# Mutating a minibinder against a Sphingobacterium cyclic nucleotide-binding domain-containing protein

The starting design was an acidic, 66-residue minibinder that laid its first and fourth helices against a basic, mostly helical patch of its target, a cyclic nucleotide-binding domain-containing protein from Sphingobacterium. All structures and affinity changes described here came from prediction, not experiment.

Target sequence: MEKFRSQVVKLLQCEASSNALLSMTKVQHFDKNKIYCRDRDRCQQWCYVLDGLVGALYYYENHPPYMHWMTLPGQSFTGTKHEYSDSSHDLDIYILKDTRLAVIHLAELRRLMEIHAPIMRLINILRQRRSTIGDLKLRVMSHPPTERYRETLKHLPAIPATLNNKQLAQYLNIDPKTLYRSRRQELGR

Starting binder sequence: SEEEQDDRDFALFEGEDAFRDGDLTAEEAADYAADRGVDEDVAEALKDYLENGTYESIFDFIADNR

The two are predicted to dock like this:
Amino acid sequence: MEKFRSQVVKLLQCEASSNALLSMTKVQHFDKNKIYCRDRDRCQQWCYVLDGLVGALYYYENHPPYMHWMTLPGQSFTGTKHEYSDSSHDLDIYILKDTRLAVIHLAELRRLMEIHAPIMRLINILRQRRSTIGDLKLRVMSHPPTERYRETLKHLPAIPATLNNKQLAQYLNIDPKTLYRSRRQELGR
Amino acid sequence: SEEEQDDRDFALFEGEDAFRDGDLTAEEAADYAADRGVDEDVAEALKDYLENGTYESIFDFIADNR
């Protein structure tokens, strides 16, 4: 909690807004491999990753699961489509490592955003950072499977630094053997 | 053949990944690789690598143990 409090105070630069957000926020611990939220569930929560790793998986017939997005420490996600929506994701949200989340109910977050301009500004910044990552992933995914690992190293280096090989293959929607060959090629082996 | 060596190298890669993820012990990762055509002495070296960190990466291990 103290580390999260320090981050909130730094980001908001307003003690009143920081205290308001912190008073409505709970820190929760989740074990690796736990399902945080199934598709179609109405998980009305905004979450900030304090440490660990969260991923959202899409399942489709006759294909390994696809990891549509992941959330690193310092980033946020919702159990809904976005912070202003009550609609569920069409994704299963998984805990990929032992994870601590700062959690607030979306109705409370929306209320705080209307009252506290610094909170609104923080949420907008976090959403824009999420959007930027999504745009870069679209660029990576526009490449043939054999090029995606190199493009990820170029545009999204935190991703291959964080995911294991199985997860990275799921994230890039490539065969694990293709990922192995691509990694070997980048090392000159 | 080159394809057969590539398959063996991939088995070593998969074994390490499963070990790091906590799905296999080092011995089970060596068994996994051996079941997929990796020579017994290379599989034992894989176990040693996983347990004792004898290389900086699986790619360095594979390069030395082909």
């Amino acid at each position: 909690m103290e580390k999260f409090r320090s981050q909130v105070v730094k980001l908001l630069q307003c003690e009143a807004s920081s205290n308001a957000l912190l008073s409505m926020t709970k820190v929760q611990h989740f074990d690796k491999n736990k399902i945080y939220c199934r598709d179609r569930d109405r998980c009305q929560q905004w979450c900030y990753v304090l440490d660990g790793l969260v991923g959202a998986l899409y399942y489709y017939e006759n294909h390994p699961p696809y990891m549509h997005w992941m959330t690193l420490p310092g980033q946020s996600f919702t159990g809904t489509k976005h912070e202003y929506s009550d609609s569920s994701h069409d994704l299963d949200i998984y805990i990929l490592k032992d994870t601590r989340l700062a959690v607030i109910h979306l109705a409370e977050l929306r209320r705080l955003m209307e009252i506290h301009a610094p909170i609104m500004r923080l949420i907008n910044i976090l959403r824009q950072r999420r959007s930027t990552i999504g745009d870069l992933k679209l660029r990576v995914m526009s490449h043939p499977p054999t090029e995606r690992y190199r493009e990820t190293l170029k545009h999204l280096p935190a991703i291959p630094a964080t995911l294991n090989n199985k997860q990275l293959a799921q994230y890039l929607n490539i065969d694990p053997k293709t990922l192995y060959r691509s990694r070997r090629q980048e090392l000159g082996r | 053949s080159e394809e057969e060596q590539d398959d063996r190298d991939f088995a070593l890669f998969e074994g390490e990944d499963a070990f790091r993820d906590g799905d296999l012990t080092a011995e089970e990762a060596a068994d996994y690789a051996a079941d997929r055509g990796v020579d017994e002495d290379v599989a034992e070296a894989l176990k040693d690598y996983l347990e004792n960190g004898t290389y900086e990466s699986i790619f360095d291990f594979i390069a030395d143990n082909r």

Target Y180 sat at the centre, surrounded by binder D9, F10, F13 and F59. Salt bridges ringed this core, joining binder D6 to target R181 and R184, D7 to target K177, D21 to target K32, and D60 to target R189. Binder D17 hydrogen-bonded to target N165 and K166.

## Trial 1: E14M

E14M was expected to leave affinity about the same. The glutamate, on helix 1, had no persistent partner, and methionine only grazed target K166, so little was lost or gained. The starting sequence remained the working design.

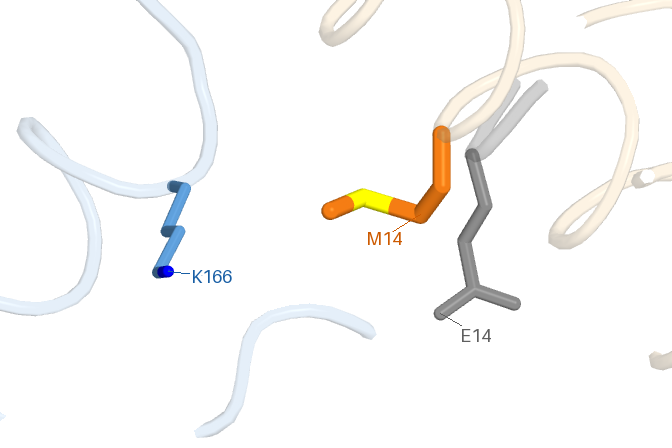
E14M beside target K166, with the old side chain in gray, the new one in orange and the target in blue. In every panel, a dashed line is a polar contact in that particular model; the text counts only contacts that most of the models share.

## Trial 2: F10Y, F59M and I62V

Together, F10Y, F59M and I62V were predicted to reduce affinity, and they were dropped. Binder F10 had rested against target P176, K177 and Y180, while F59 covered target Y180, R183, R184 and L187, and I62 just reached Y180. The variant could not be placed reliably. All three mutations may have disturbed the packing around that tyrosine, but none could be singled out.

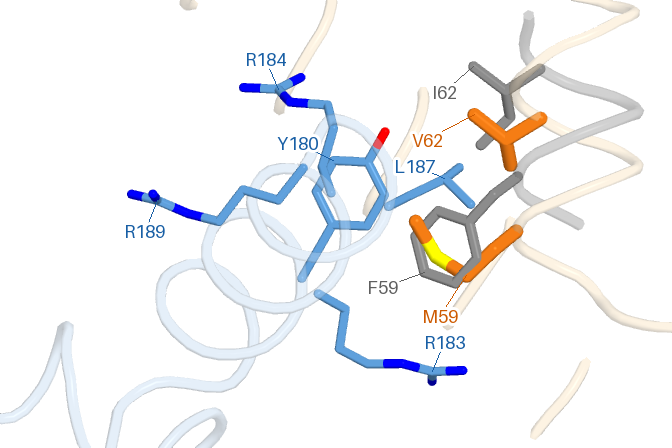
F59M and I62V with target Y180, R183, R184, L187 and R189.

## Trial 3: D6N

D6N alone reduced the expected affinity and was not kept. The aspartate on helix 1 had paired with target R181 and R184. Asparagine has nearly the same shape without the charge, which suggested that attraction to these arginines mattered, although the variant's position was too uncertain to confirm this.

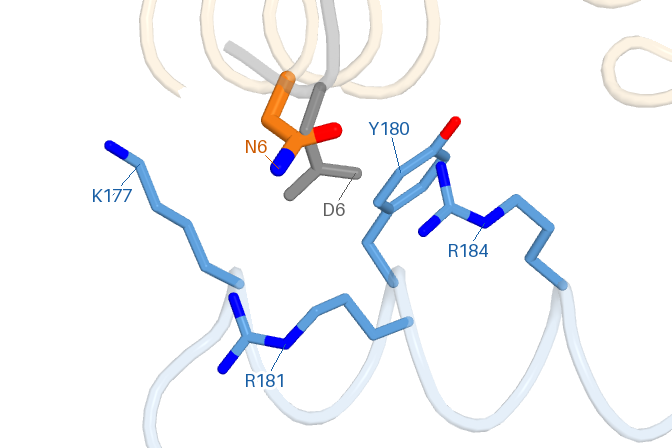
D6N with target K177, Y180, R181 and R184.

## Trial 4: D9F, D17N and F59E

The combination of D9F, D17N and F59E was expected to reduce affinity and was set aside. Binder D9 had touched target Y180, and D17 had bonded to the target backbone at N165 and K166. No dependable complex emerged. Glutamate at 59 might seem suited to the nearby arginines, but it sacrificed a ring that packed against four target residues, one plausible cost among several.

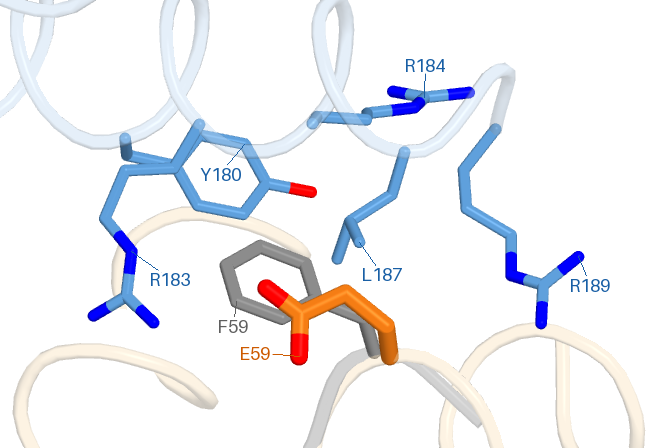
F59E, laid onto the earlier design's pose, with target Y180, R183, R184, L187 and R189.

## Trial 5: F10Y, F13G and D17K

With F10Y, F13G and D17K, predicted affinity fell, so the working design stood. The new contacts were unclear. Glycine removed the ring that had lain against target N165 and Y180 and may have loosened helix 1, lysine brought positive charge toward target K166, and tyrosine added a hydroxyl near target P176. Any of these could have contributed.

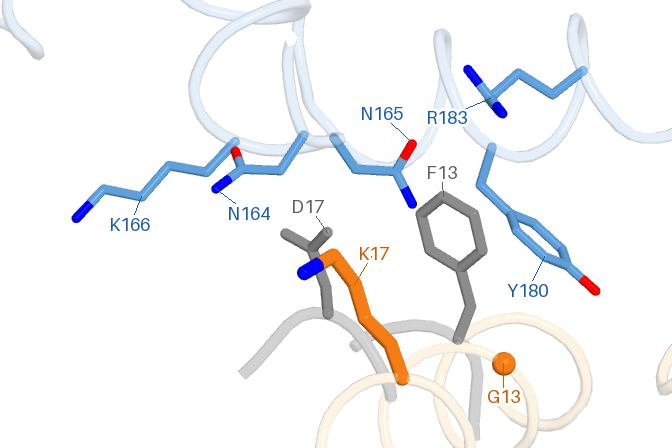
D17K and F13G with target N164, N165, K166, Y180 and R183.

## Trial 6: F10A, F13L, D17P and D21L

F10A, F13L, D17P and D21L were jointly expected to reduce affinity and were discarded. They stripped helix 1 of two rings facing target Y180 and two carboxylates serving target K32, N164, N165 and K166. Proline also tends to break helices. Without a trustworthy model of the complex, these remained only possible causes.

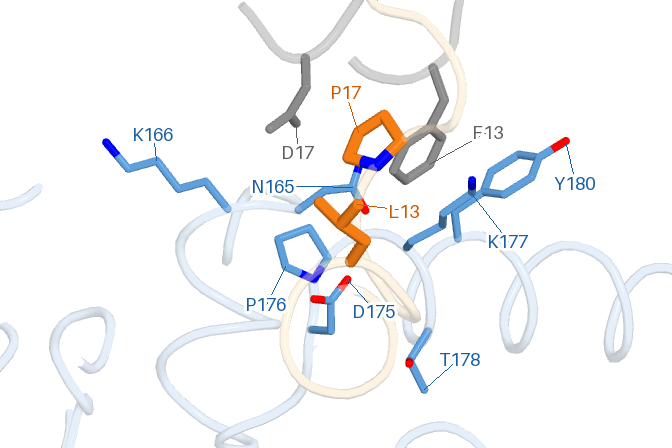
D17P and F13L, laid onto the earlier design's pose, with target residues including N165, K166, P176 and Y180.

## Trial 7: D21Y

D21Y made no appreciable difference to predicted affinity. The aspartate had formed a salt bridge with target K32 and a hydrogen bond with N164. Tyrosine kept a backbone hydrogen bond to K32, lay against target K32, N164 and Q167, and hydrogen-bonded to Q167 and the backbone of target L96. The trade was apparently even, and D21 stayed.

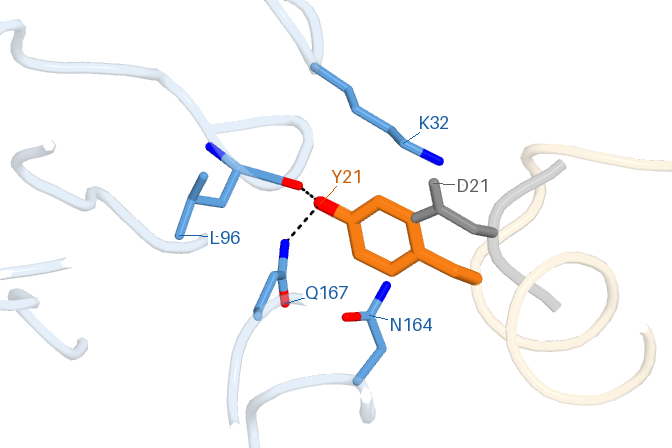
D21Y with target K32, L96, N164 and Q167.

## Trial 8: D17S

D17S was expected to enhance affinity and entered the working design. Serine still touched and hydrogen-bonded to target N165 but gave up the aspartate's bonds to the target backbone. Elsewhere, binder D6 gained a salt bridge to target K177, while D21 settled against target N164 and lost its bridge to K32. A small, neutral residue may have let helix 1 seat more comfortably, though the contacts did not clearly explain the gain.

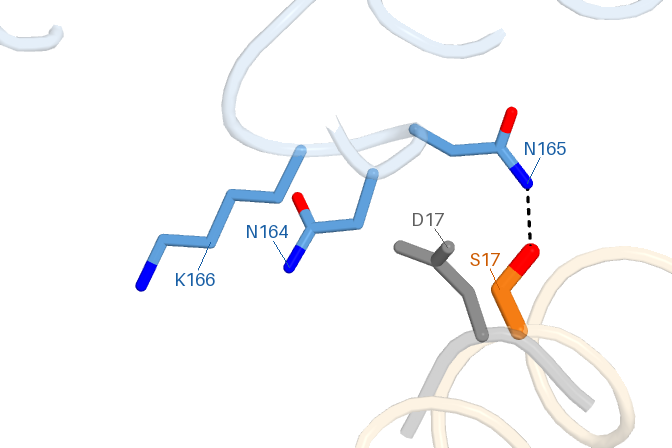
D17S with target N164, N165 and K166.

## Trial 9: A63D

Adding A63D enhanced predicted affinity, and the mutation was carried forward. The alanine on helix 4 had made no lasting contact, whereas aspartate bridged target R184 and R189. The likely benefit was that an idle position now complemented two positive charges.

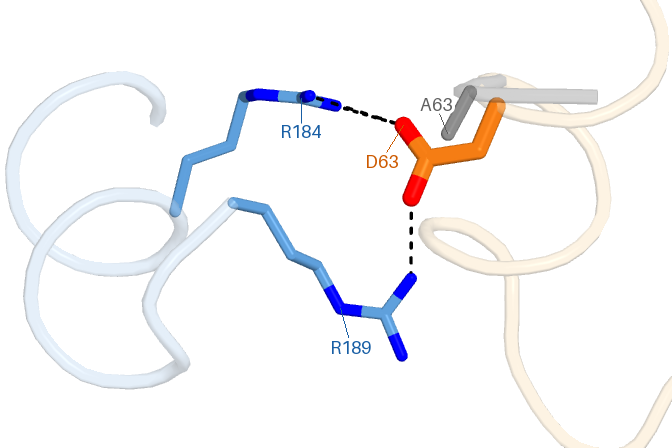
A63D with target R184 and R189.

## Trial 10: D6E, D9E, F13W and D21S

As a set, D6E, D9E, F13W and D21S were expected to enhance affinity, and all four were adopted. Binder E6 kept the bridge to target R181 but not to K177. The longer E9 packed against and hydrogen-bonded to target Y180, which D9 had by then only skimmed. W13 added target L179 to the ring's contacts with N165 and Y180, and S21 stayed against target N164 without the hydrogen bond. Greater reach around Y180 may have helped, but no mutation was tested separately.

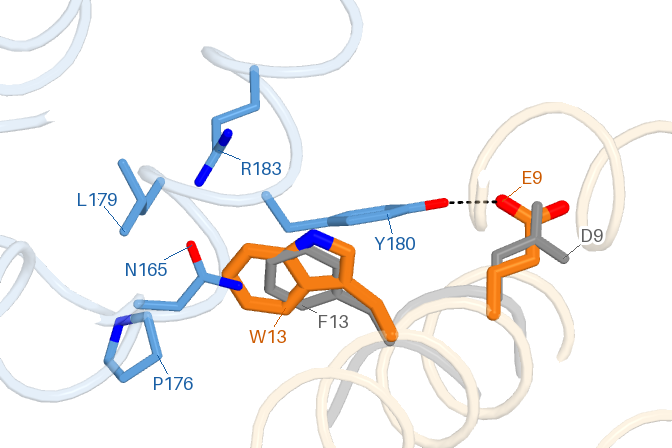
F13W and D9E with target N165, P176, L179, Y180 and R183.

## Trial 11: E2A

Expected affinity was essentially unchanged by E2A, which was not retained. Neither glutamate nor alanine engaged the target steadily from this spot at the start of helix 1.

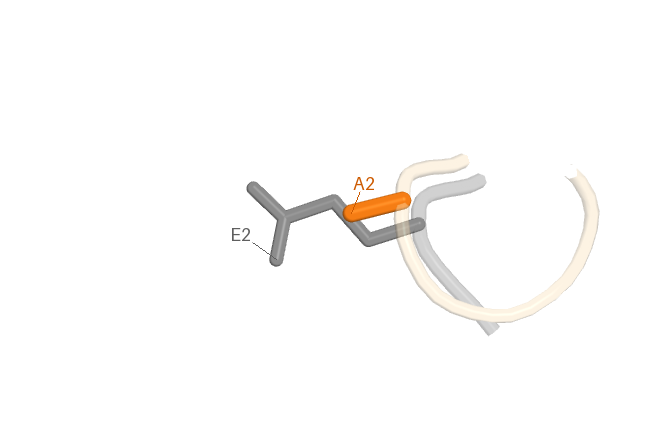
E2A, with no target residue close enough to be drawn.

## Trial 12: E14M

E14M, tried on the updated working design, was predicted to reduce affinity and was left out. Both side chains merely brushed target P176. The losses lay elsewhere: binder E9 no longer packed against target Y180, F59 lost touch with target R189, and D60 lost its bridge to that arginine. Methionine may have shifted the binder without earning a compensating contact.

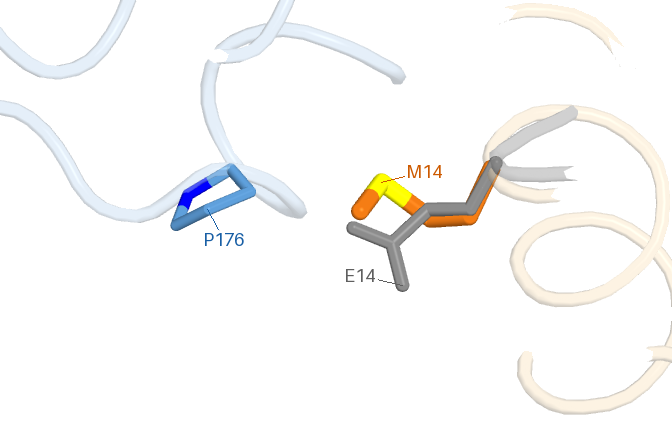
E14M with target P176.

## Trial 13: F10N

F10N was expected to reduce affinity sharply and was rejected. The phenylalanine had covered target P176, K177 and Y180, and the variant had no convincing placement. A proline ring, a lysine's methylenes and a tyrosine face make a largely nonpolar surface, probably a poor setting for a small amide.

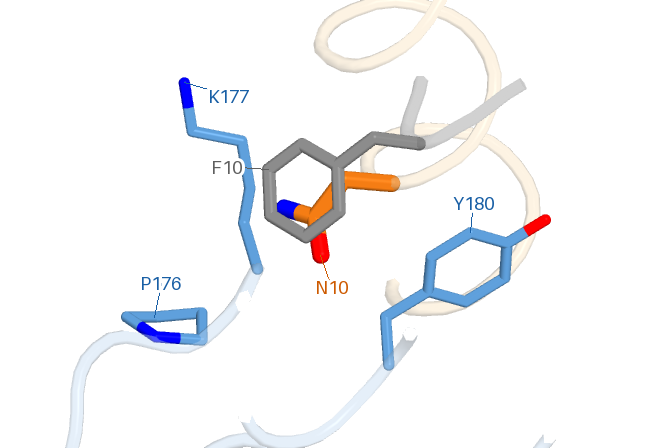
F10N with target P176, K177 and Y180.

## Trial 14: E6W, W13M, I62D and D63E

E6W, W13M, I62D and D63E brought a large drop in predicted affinity, and none was kept. Position 6 lost the charge that paired with target R181, position 13 lost its ring, and position 62 put a carboxylate where isoleucine had packed against target Y180. D63E preserved the charge facing target R184 and R189 but changed its reach. The bound arrangement was uncertain, and the blame could not be apportioned.

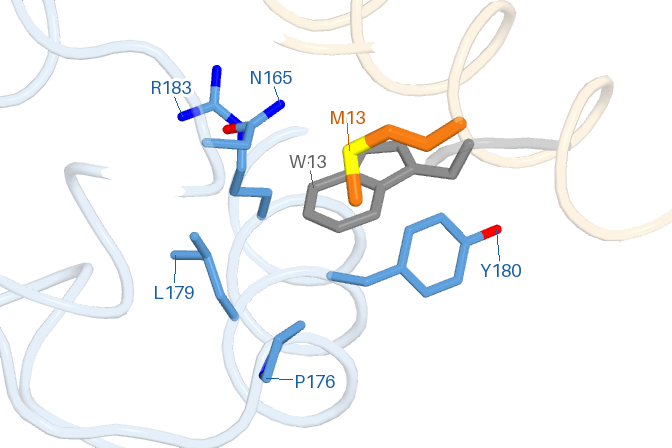
W13M with target N165, P176, L179, Y180 and R183.

## Trial 15: F10V

F10V was expected to enhance affinity and joined the working design. Valine held on to target K177 and Y180, though not P176. Binder E6 now packed against the same two residues and E3 bridged to K177, while S21 let go of target K32 and N164. Set beside F10N, this suggested that position 10 needed nonpolar character more than a ring, and that less bulk let the start of helix 1 approach more closely.

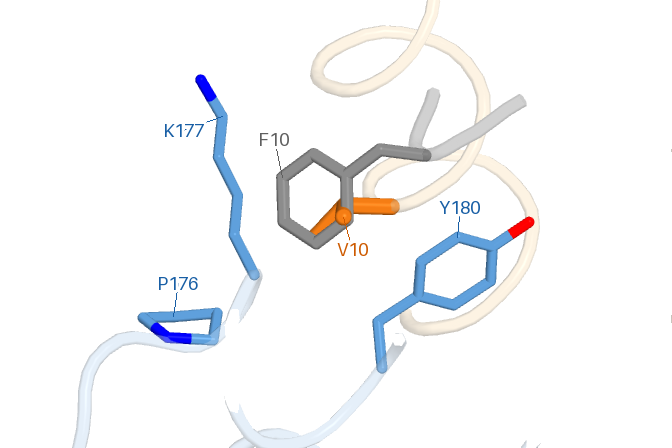
F10V with target P176, K177 and Y180.

## Trial 16: W13F, E14M and Y49F

W13F, E14M and Y49F together enhanced the expected affinity and were kept. F13 preserved the tryptophan's contacts, and position 49, on helix 3, stayed off the interface. Where E14 had only grazed the target, M14 packed against its N165, K166 and P176. Binder S21 regained target K32 and N164, and D23 bridged to K32, while G22 lost its backbone bond to that lysine. The smaller neighbours at 10 and 13 may have given methionine room it lacked in trials 1 and 12, but its contribution was not isolated.

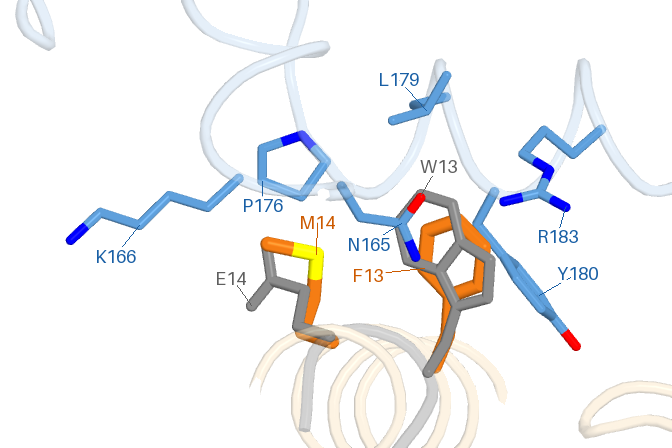
W13F and E14M with target N165, K166, P176, L179, Y180 and R183.

## The resulting design

The best design came from trial 16: SEEEQEDREVALFMGESAFRSGDLTAEEAADYAADRGVDEDVAEALKDFLENGTYESIFDFIDDNR

It carried D6E, D9E, F10V, E14M, D17S, D21S, Y49F and A63D, and its predicted affinity was far above that of the starting design.

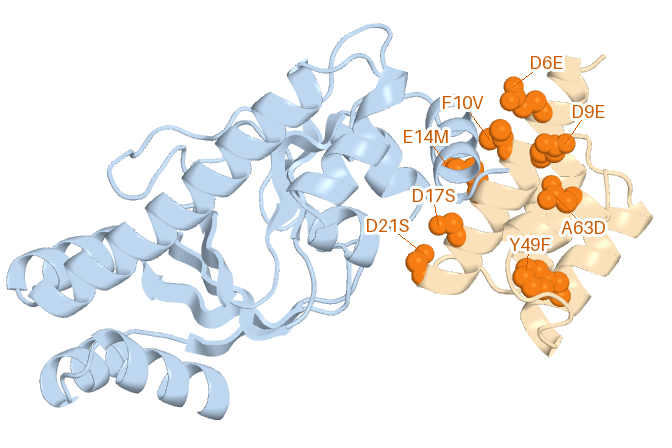
The whole final complex, with the target in pale blue, the binder in pale orange and side chains that differ from the start as orange spheres.

## What this target wants from a binder

The predictions favored a nonpolar core around target Y180, built from a compact hydrophobic residue at binder position 10, an aromatic ring at 13, and F59 and I62, although the last two were only changed in combinations. Near target N165, they preferred serine to aspartate at 17, and methionine at 14 featured in a gain only alongside V10 and F13.

Around that core, they favored acidic binder residues: 6 facing target R181, 7 facing K177, 9 hydrogen-bonding to Y180, and 60 and 63 serving R189, with 63 also reaching R184. Positions 2 and 21 were more forgiving. The predictions argued against neutralizing position 6 or making position 10 polar and, less directly, against putting charge into the core or glycine and proline into helix 1.